Target, a sigma factor from Streptomyces: MTSDEALIRTLYAEHGKALLSYATRLSGDREVAEDVVQETLIRAWRQPEAMANPAMSRRGWLLTVVRDTVIDRFRAEPARSR

Starting antibody Fv, with heavy (HC) and light (LC) chains each numbered sequentially: VH: QVQLQQSRAELARPGASVKMSCKASGYTSTSQLIQWVKQRPGQALEWIGYIGPNKVDLKNNQKFKDKATLTADKSSSTAYMQLSSLTSDDSAVYYCARMYELGEYWGQGTTLTVSS VL: DIVLTQSPAILSVTPGDSVSLSCRASQSILGVVHWYQQRSHESPRLLITYANILVSGIPSRFSGNGSGTDFTLNINSVETEDFGMYFCQQLFSDELTFGGGTKLEIK

The predicted pose of the binder on its target:
């Protein structure tokens, strides 16, 4: 097991439920929210310096990534409700 | 296109219960959330809660936990709200709304009048 | 509970004026705030998502800005169809809340 896989597993165990609840509320769709949480954790794995930033809590940063991921998806789906 | 059609106006006595419906048409998702909102005449919008079609994603405003019960029927794409122990304060328009902002988001409202 | 305070309660203007409506949160909400318009006898409709993202089909005279706790809805050159109520809503916490509303009325 790599250290990267261990980090993702730890983040999911610690934050996954809260992130999923938040993403579900923001996107209005449980299936979208599951994808958003997965993407959020991948982004965290790719940016370990951001996770170590003392000016921002780990949970606060993850919530920001969730919000930004939802926004990006809305901007990419102009015809979804049509 | 998603459209939300709400049940027709209700007239009820104090102490009774009513159950309102909100039927989605045009597009159905097994995971889409519907929120419920109260508005008394001339007043602000009050959030009651939201529910997903599988009932897993249910949240209630604590103010309404003993007043409003949210349910859903996945097979008919219909969300329901039951209001219990009615008083005159429950007289209002009740909206359902999709929480996803693309397309149409709000039903037409159901007016409840509670009179003695 | 996150309280949203909207001001002013009533804003009286002439068509063509530009206006700003305030929504202030009792704590930081990461810009997770939506703006709704409600014309007389109509259902609310969504104008702005996530503080500053204009919903498709909403006229470009509407815009939003703000961060942290202070959010603003701007209407450039108010038109007669813009009169009505405006509400902000936060989705940051598990218990969603609306602001008290601002009535935009003709002077």

All structures and effects on binding described here are computational predictions, not measurements.

## Variant 1

HC E101G with HC L102N is favored by the calculation over the starting design. HC E101 lies against target F74, whereas glycine only grazes L26, S27 and F74. HC 102, previously just within reach of target R80, takes over the F74 contact as asparagine. Removing a charge from beside this aromatic ring may help, though neither mutation is tested alone. The variant becomes the current lead.

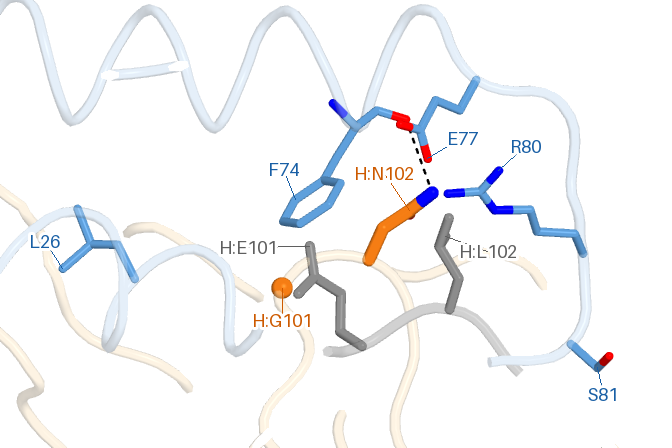
HC E101G and L102N near target L26, F74 and R80, with old side chains in gray, new ones in orange and target residues in blue. Dashes in these pictures mark polar contacts in a single prediction; the text follows the consensus of the predictions, so the two can differ.

## Variant 2

HC R98Q with LC Y50L leaves the calculated standing about unchanged. HC 98 makes no stable contact as either residue. At LC 50, leucine gives up tyrosine's hydrogen bond to the target L26 backbone and its R67 contact, but keeps L26 and I71 and adds V70 and F74. The added nonpolar packing plausibly offsets these losses. The current lead is retained.

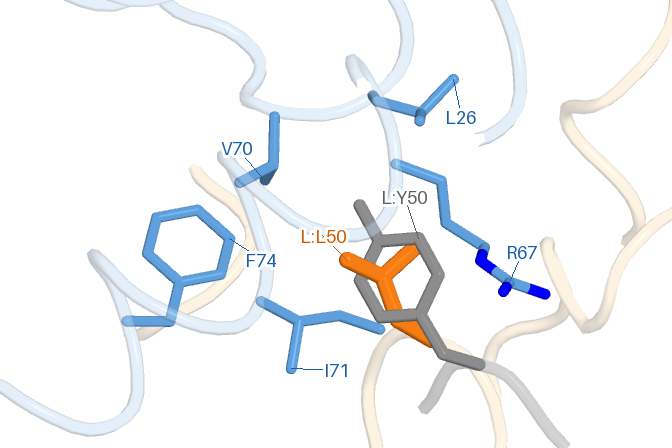
LC Y50L among target L26, R67, V70, I71 and F74.

## Variant 3

The calculation strongly disfavors HC E104Y with LC D94Y, and the variant has no reliable pose. In the current lead, HC E104 has no lasting target contact and LC D94 only brushes target R25. Losing an acid near that arginine could matter, but these sparse contacts do not explain so large an effect.

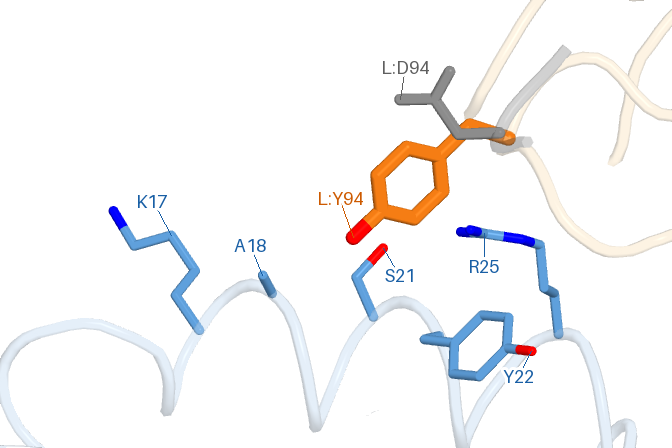
LC D94Y overlaid on the earlier pose, near target S21, Y22 and R25.

## Variant 4

HC N102L with HC E104M is favored by the calculation. The restored leucine covers target I71 as well as F74, a nonpolar pair that should suit it better than asparagine. HC M104 still makes no stable contact, so its contribution is unclear. HC S31 loses its hydrogen bonds to target D29 and R30. Both mutations join HC G101 in the current lead.

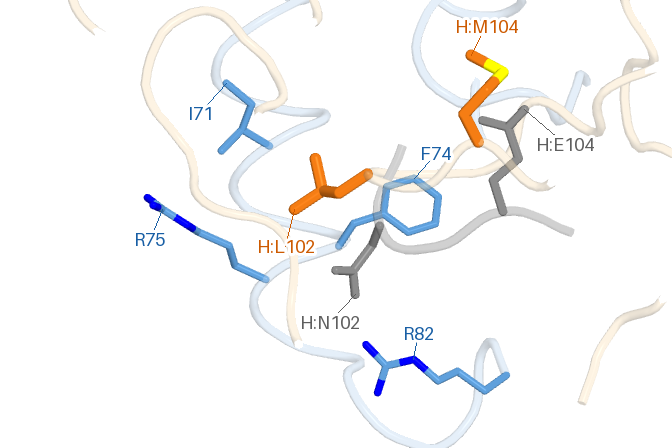
HC N102L and E104M with target I71, F74, R75 and R82.

## Variant 5

Combining LC Y50R and LC D94R is heavily disfavored, and the complex cannot be modelled with confidence. In the current lead, LC Y50 contacts target L26, R67 and I71, and LC D94 lies near R25. Each mutation would bring a positive charge toward a target arginine, making repulsion a plausible cause.

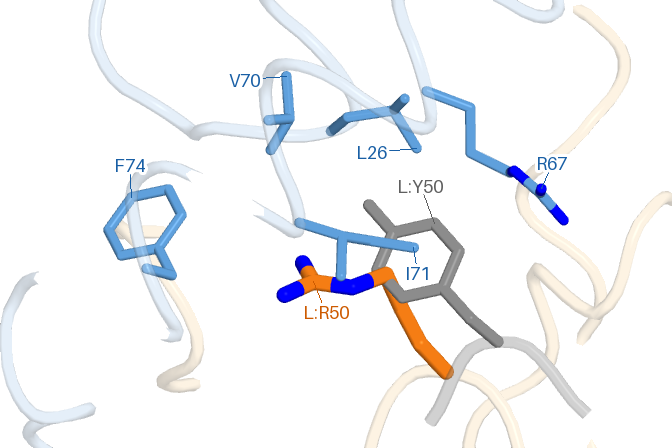
LC Y50R with target L26, R67, V70, I71 and F74.

## Variant 6

HC M99E with LC L96W falls far behind the current lead in the calculation. Glutamate turns a glancing contact at HC 99 into a hydrogen bond to the target G28 backbone, and tryptophan meets R25 as leucine does. HC Y100, however, loses target D29 and F74. Burying an acid or crowding R25 may be costly, but the contacts do not settle the cause.

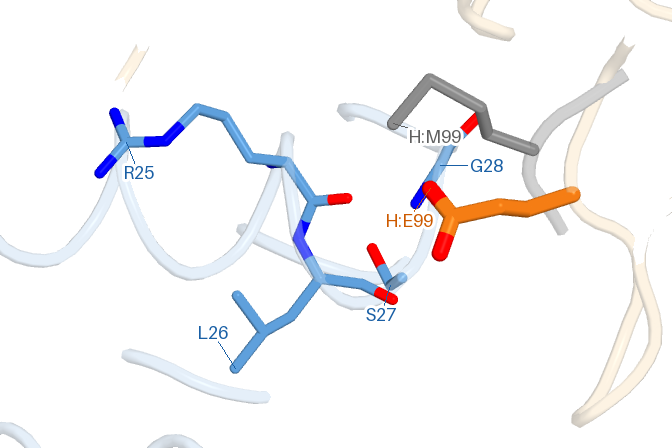
HC M99E beside target R25, L26, S27 and G28.

## Variant 7

HC S31L with HC D57N is neither favored nor disfavored. Leucine loses serine's contact with target D29. Asparagine replaces the salt bridge to target R30 with a hydrogen bond and also rests against T24. A neutral polar partner therefore seems adequate for R30. The current lead stays.

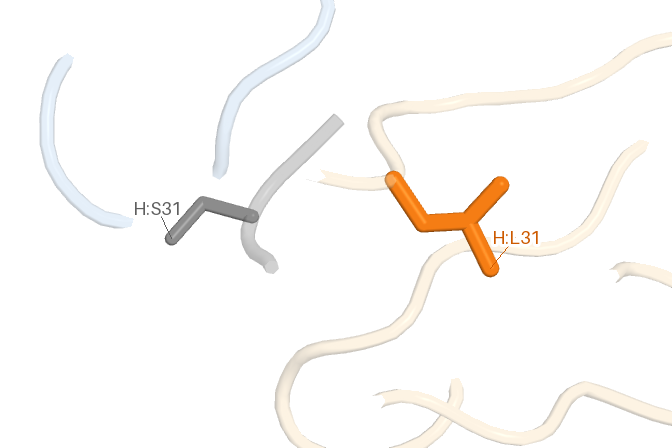
HC S31L, with the earlier binder overlaid on the new pose and no target residue close enough to draw.

## Variant 8

For LC S93Q with LC D94R, the calculation is strongly unfavorable and gives no dependable pose. The current lead's LC S93 hydrogen-bonds to target R25 through its backbone, which glutamine could in principle preserve. The recurrence of LC D94R from variant 5 points toward repulsion with R25, without isolating it.

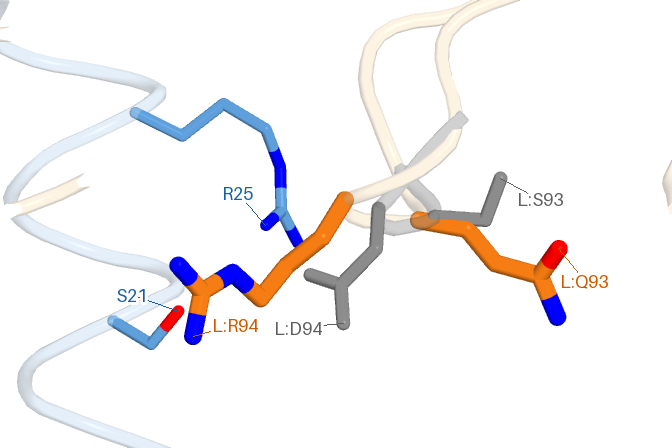
LC S93Q and D94R overlaid on the earlier pose, beside target S21 and R25.

## Variant 9

HC G101T with LC V32A is disfavored by a wide margin, leaving the binding mode uncertain. In the current lead, HC G101 forms a main-chain hydrogen bond with target S27, and LC V32 rests against R67. A branched threonine may obstruct the close backbone approach, while alanine offers R67 less surface.

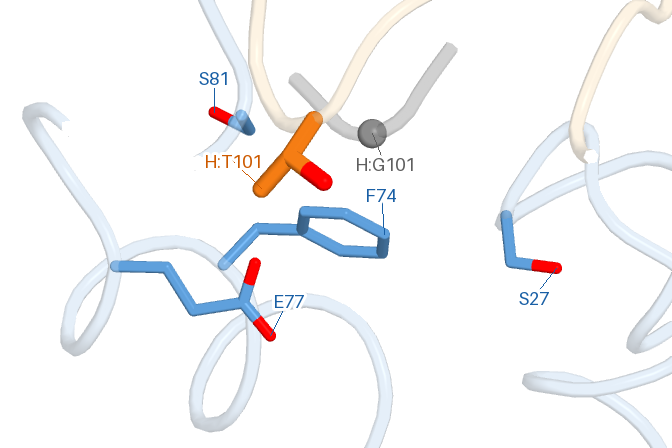
HC G101T overlaid on the earlier pose, near target S27, F74, E77 and S81.

## Variant 10

The calculation disfavors HC Y50D with LC L30W. Aspartate exchanges tyrosine's packing against target R25 for a salt bridge. Tryptophan keeps the backbone hydrogen bond to target R67 but contacts M56 and T64 instead of L63. The pose shifts, and the bridge from HC D57 to target R30 is lost, suggesting that the new contacts compromise the fit elsewhere.

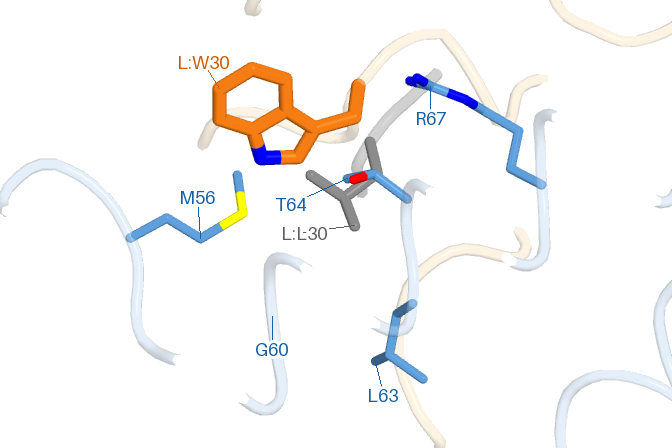
LC L30W with target M56, L63, T64 and R67.

## Variant 11

HC V56N with LC Y50D is strongly disfavored. HC 56 remains at the fringe of target R30. LC D50 forms a salt bridge with target R67 but abandons L26 and I71, and LC L30 and V32 lose their R67 contacts. Since leucine is tolerated at LC 50, lost nonpolar coverage is a likelier explanation than the missing tyrosine hydroxyl.

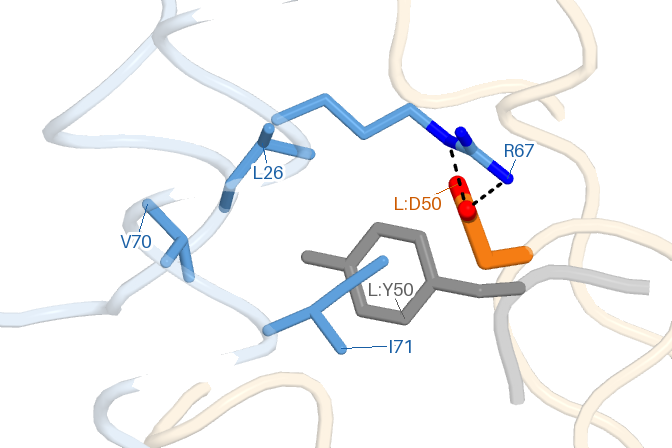
LC Y50D facing target L26, R67, V70 and I71.

## Variant 12

With HC M99R and LC D94E, the calculation shows no clear preference, so the current lead is kept. Arginine settles against target S27, which methionine only skims. Glutamate preserves the negative charge loosely placed near target R25. HC Y100 loses target D29 and F74 here too, so that loss alone seems insufficient to explain variant 6.

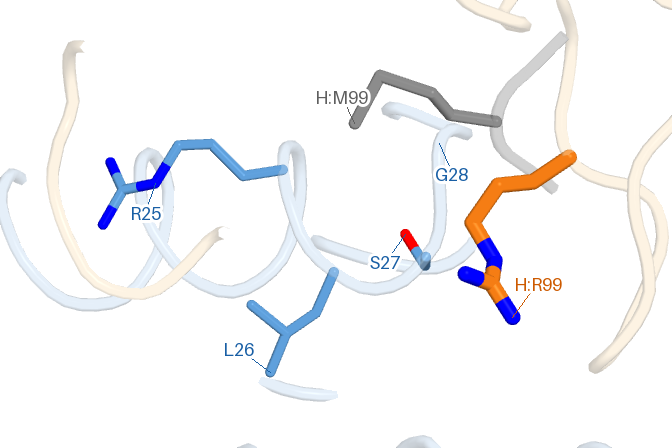
HC M99R alongside target R25, L26, S27 and G28.

## Variant 13

LC L30Y with LC G31W is sharply disfavored by the calculation. Tyrosine contacts target G60 and L63 but loses the backbone hydrogen bond to R67. Tryptophan lies across T64 and R67, where glycine makes little contact, and LC V32 loses R67. The adjacent rings may be too bulky for CDR-L1 to sit properly on this helix.

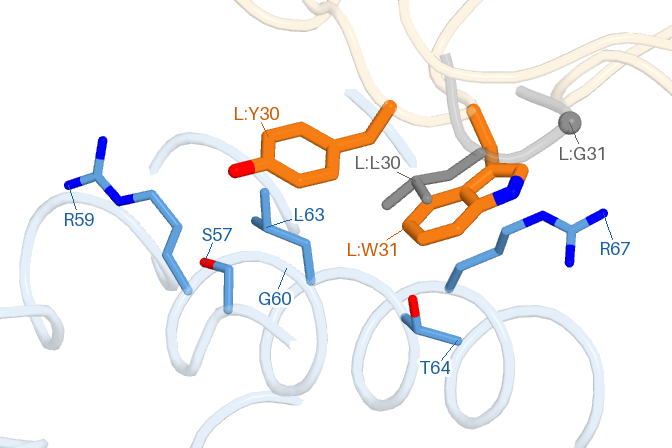
LC L30Y and G31W against target G60, L63, T64 and R67.

## Variant 14

Pairing HC S31R with LC L96Y is disfavored. Arginine extends serine's contact with target D29 into salt bridges with D29 and E31, while tyrosine retains the packing against R25. The charge pairs may be too exposed to add much, or a ring may fit poorly at LC 96. The contacts do not distinguish these possibilities.

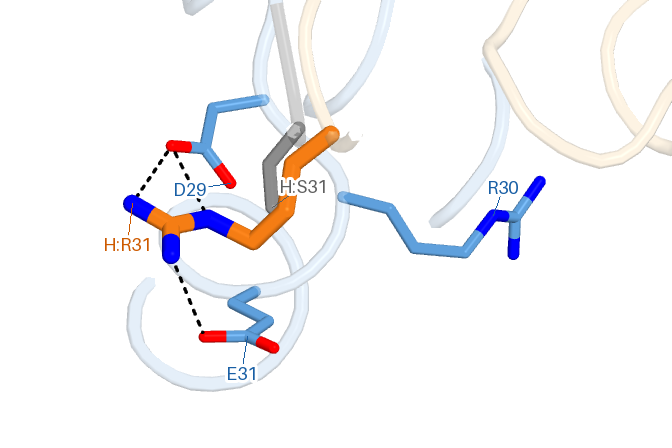
HC S31R next to target D29, R30 and E31.

## Variant 15

The calculation disfavors LC G31D with LC L96I. Aspartate converts glycine's marginal contact with target R67 into a salt bridge, and isoleucine still meets R25. However, HC Y50 loses target R25 and LC L30 loses L63. The added charge pair apparently does not compensate for the disturbed packing.

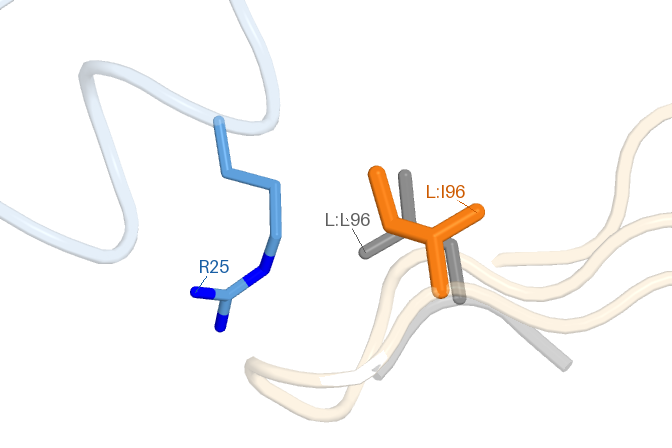
LC L96I beside target R25.

## Variant 16

HC S31D with HC Y50E is heavily disfavored. Aspartate gains contact with target R30, including a main-chain hydrogen bond, but puts its charge close to D29. Glutamate keeps contact with target R25 and adds a salt bridge, while HC K59 also approaches that arginine. These like-charge encounters and the lost aromatic ring may outweigh the bridge.

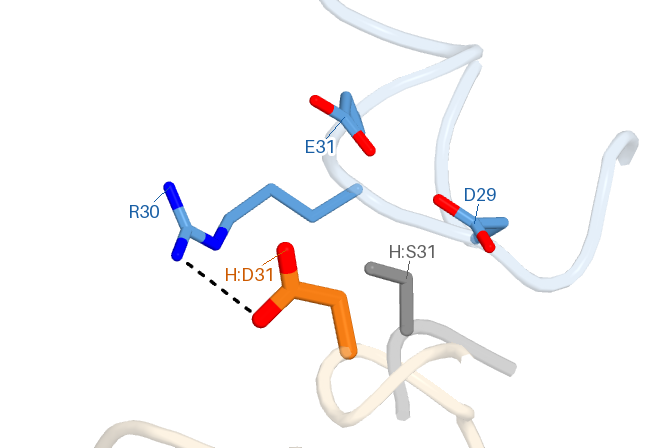
HC S31D near target D29, R30 and E31.

## Variant 17

HC L33R with LC Y50E is strongly disfavored, and no trustworthy pose emerges. In the current lead, HC L33 lies on target T24 and G28 and forms a main-chain hydrogen bond with G28, while LC Y50 covers L26 and I71. Both mutations put charges at closely packed sites, where shedding water is probably costly.

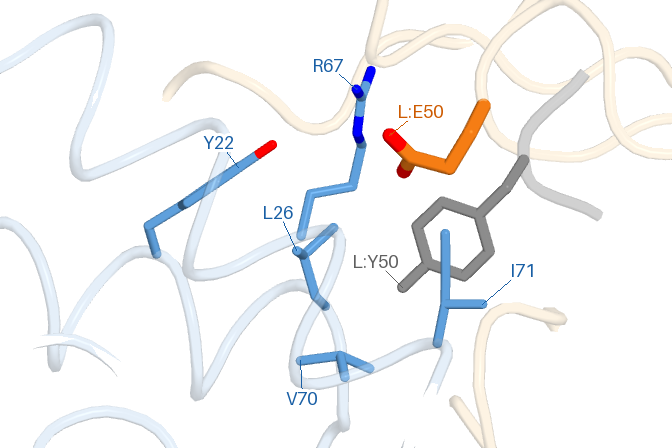
LC Y50E with target Y22, L26, R67, V70 and I71.

## Variant 18

LC V32A with LC I53V is also strongly disfavored by the calculation. Alanine contacts target Y22 in place of R67. Valine keeps I71 but no longer reaches R75, and HC L102 loses target I71. Shortening these side chains appears to loosen the packing along the helix.

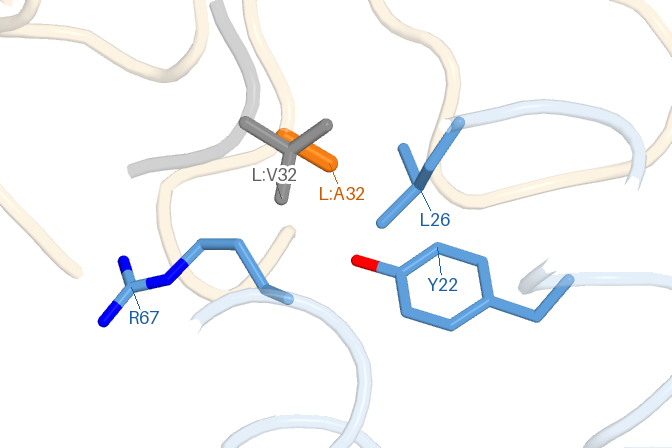
LC V32A near target Y22, L26 and R67.

## Final design and target preferences

Variant 4 is the best design overall and is strongly favored over the start, with a confidently predicted interface. Its net mutations are HC E101G and E104M.

Final sequence: VH: QVQLQQSRAELARPGASVKMSCKASGYTSTSQLIQWVKQRPGQALEWIGYIGPNKVDLKNNQKFKDKATLTADKSSSTAYMQLSSLTSDDSAVYYCARMYGLGMYWGQGTTLTVSS VL: DIVLTQSPAILSVTPGDSVSLSCRASQSILGVVHWYQQRSHESPRLLITYANILVSGIPSRFSGNGSGTDFTLNINSVETEDFGMYFCQQLFSDELTFGGGTKLEIK

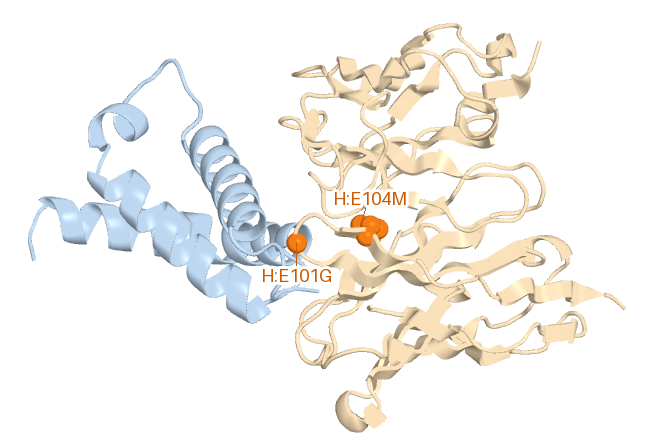
The final complex, with the target in pale blue, the binder in pale orange and side chains that differ from the start as orange spheres.

Because every variant pairs mutations, preferences at single positions are inferences. The predictions favor nonpolar coverage of target L26, I71 and F74, using tyrosine or leucine at LC 50, isoleucine at LC 53 and leucine at HC 102. Glycine at HC 101 suits the close approach to target S27, and leucine at HC 33 suits T24 and G28. Against target L63 and R67, the preferred CDR-L1 is compact, with LC L30, G31 and V32.

Target R25 is best accommodated by backbone hydrogen bonds from LC L91, F92 and S93, packing from HC Y50 and LC L96, and a nearby acid at LC 94. HC 57 can meet target R30 with either aspartate or asparagine, and HC 99 tolerates arginine.

The predictions argue against charges at LC 50 or HC 33, arginine or tyrosine at LC 94, an acid at HC 31, aromatic rings at LC 30, 31 or 96, and shortening LC V32. Although the target presents several arginines, every variant that adds an acid to pair with R25 or R67 in a new salt bridge is disfavored, so preserving close packing and backbone hydrogen bonds appears to matter more.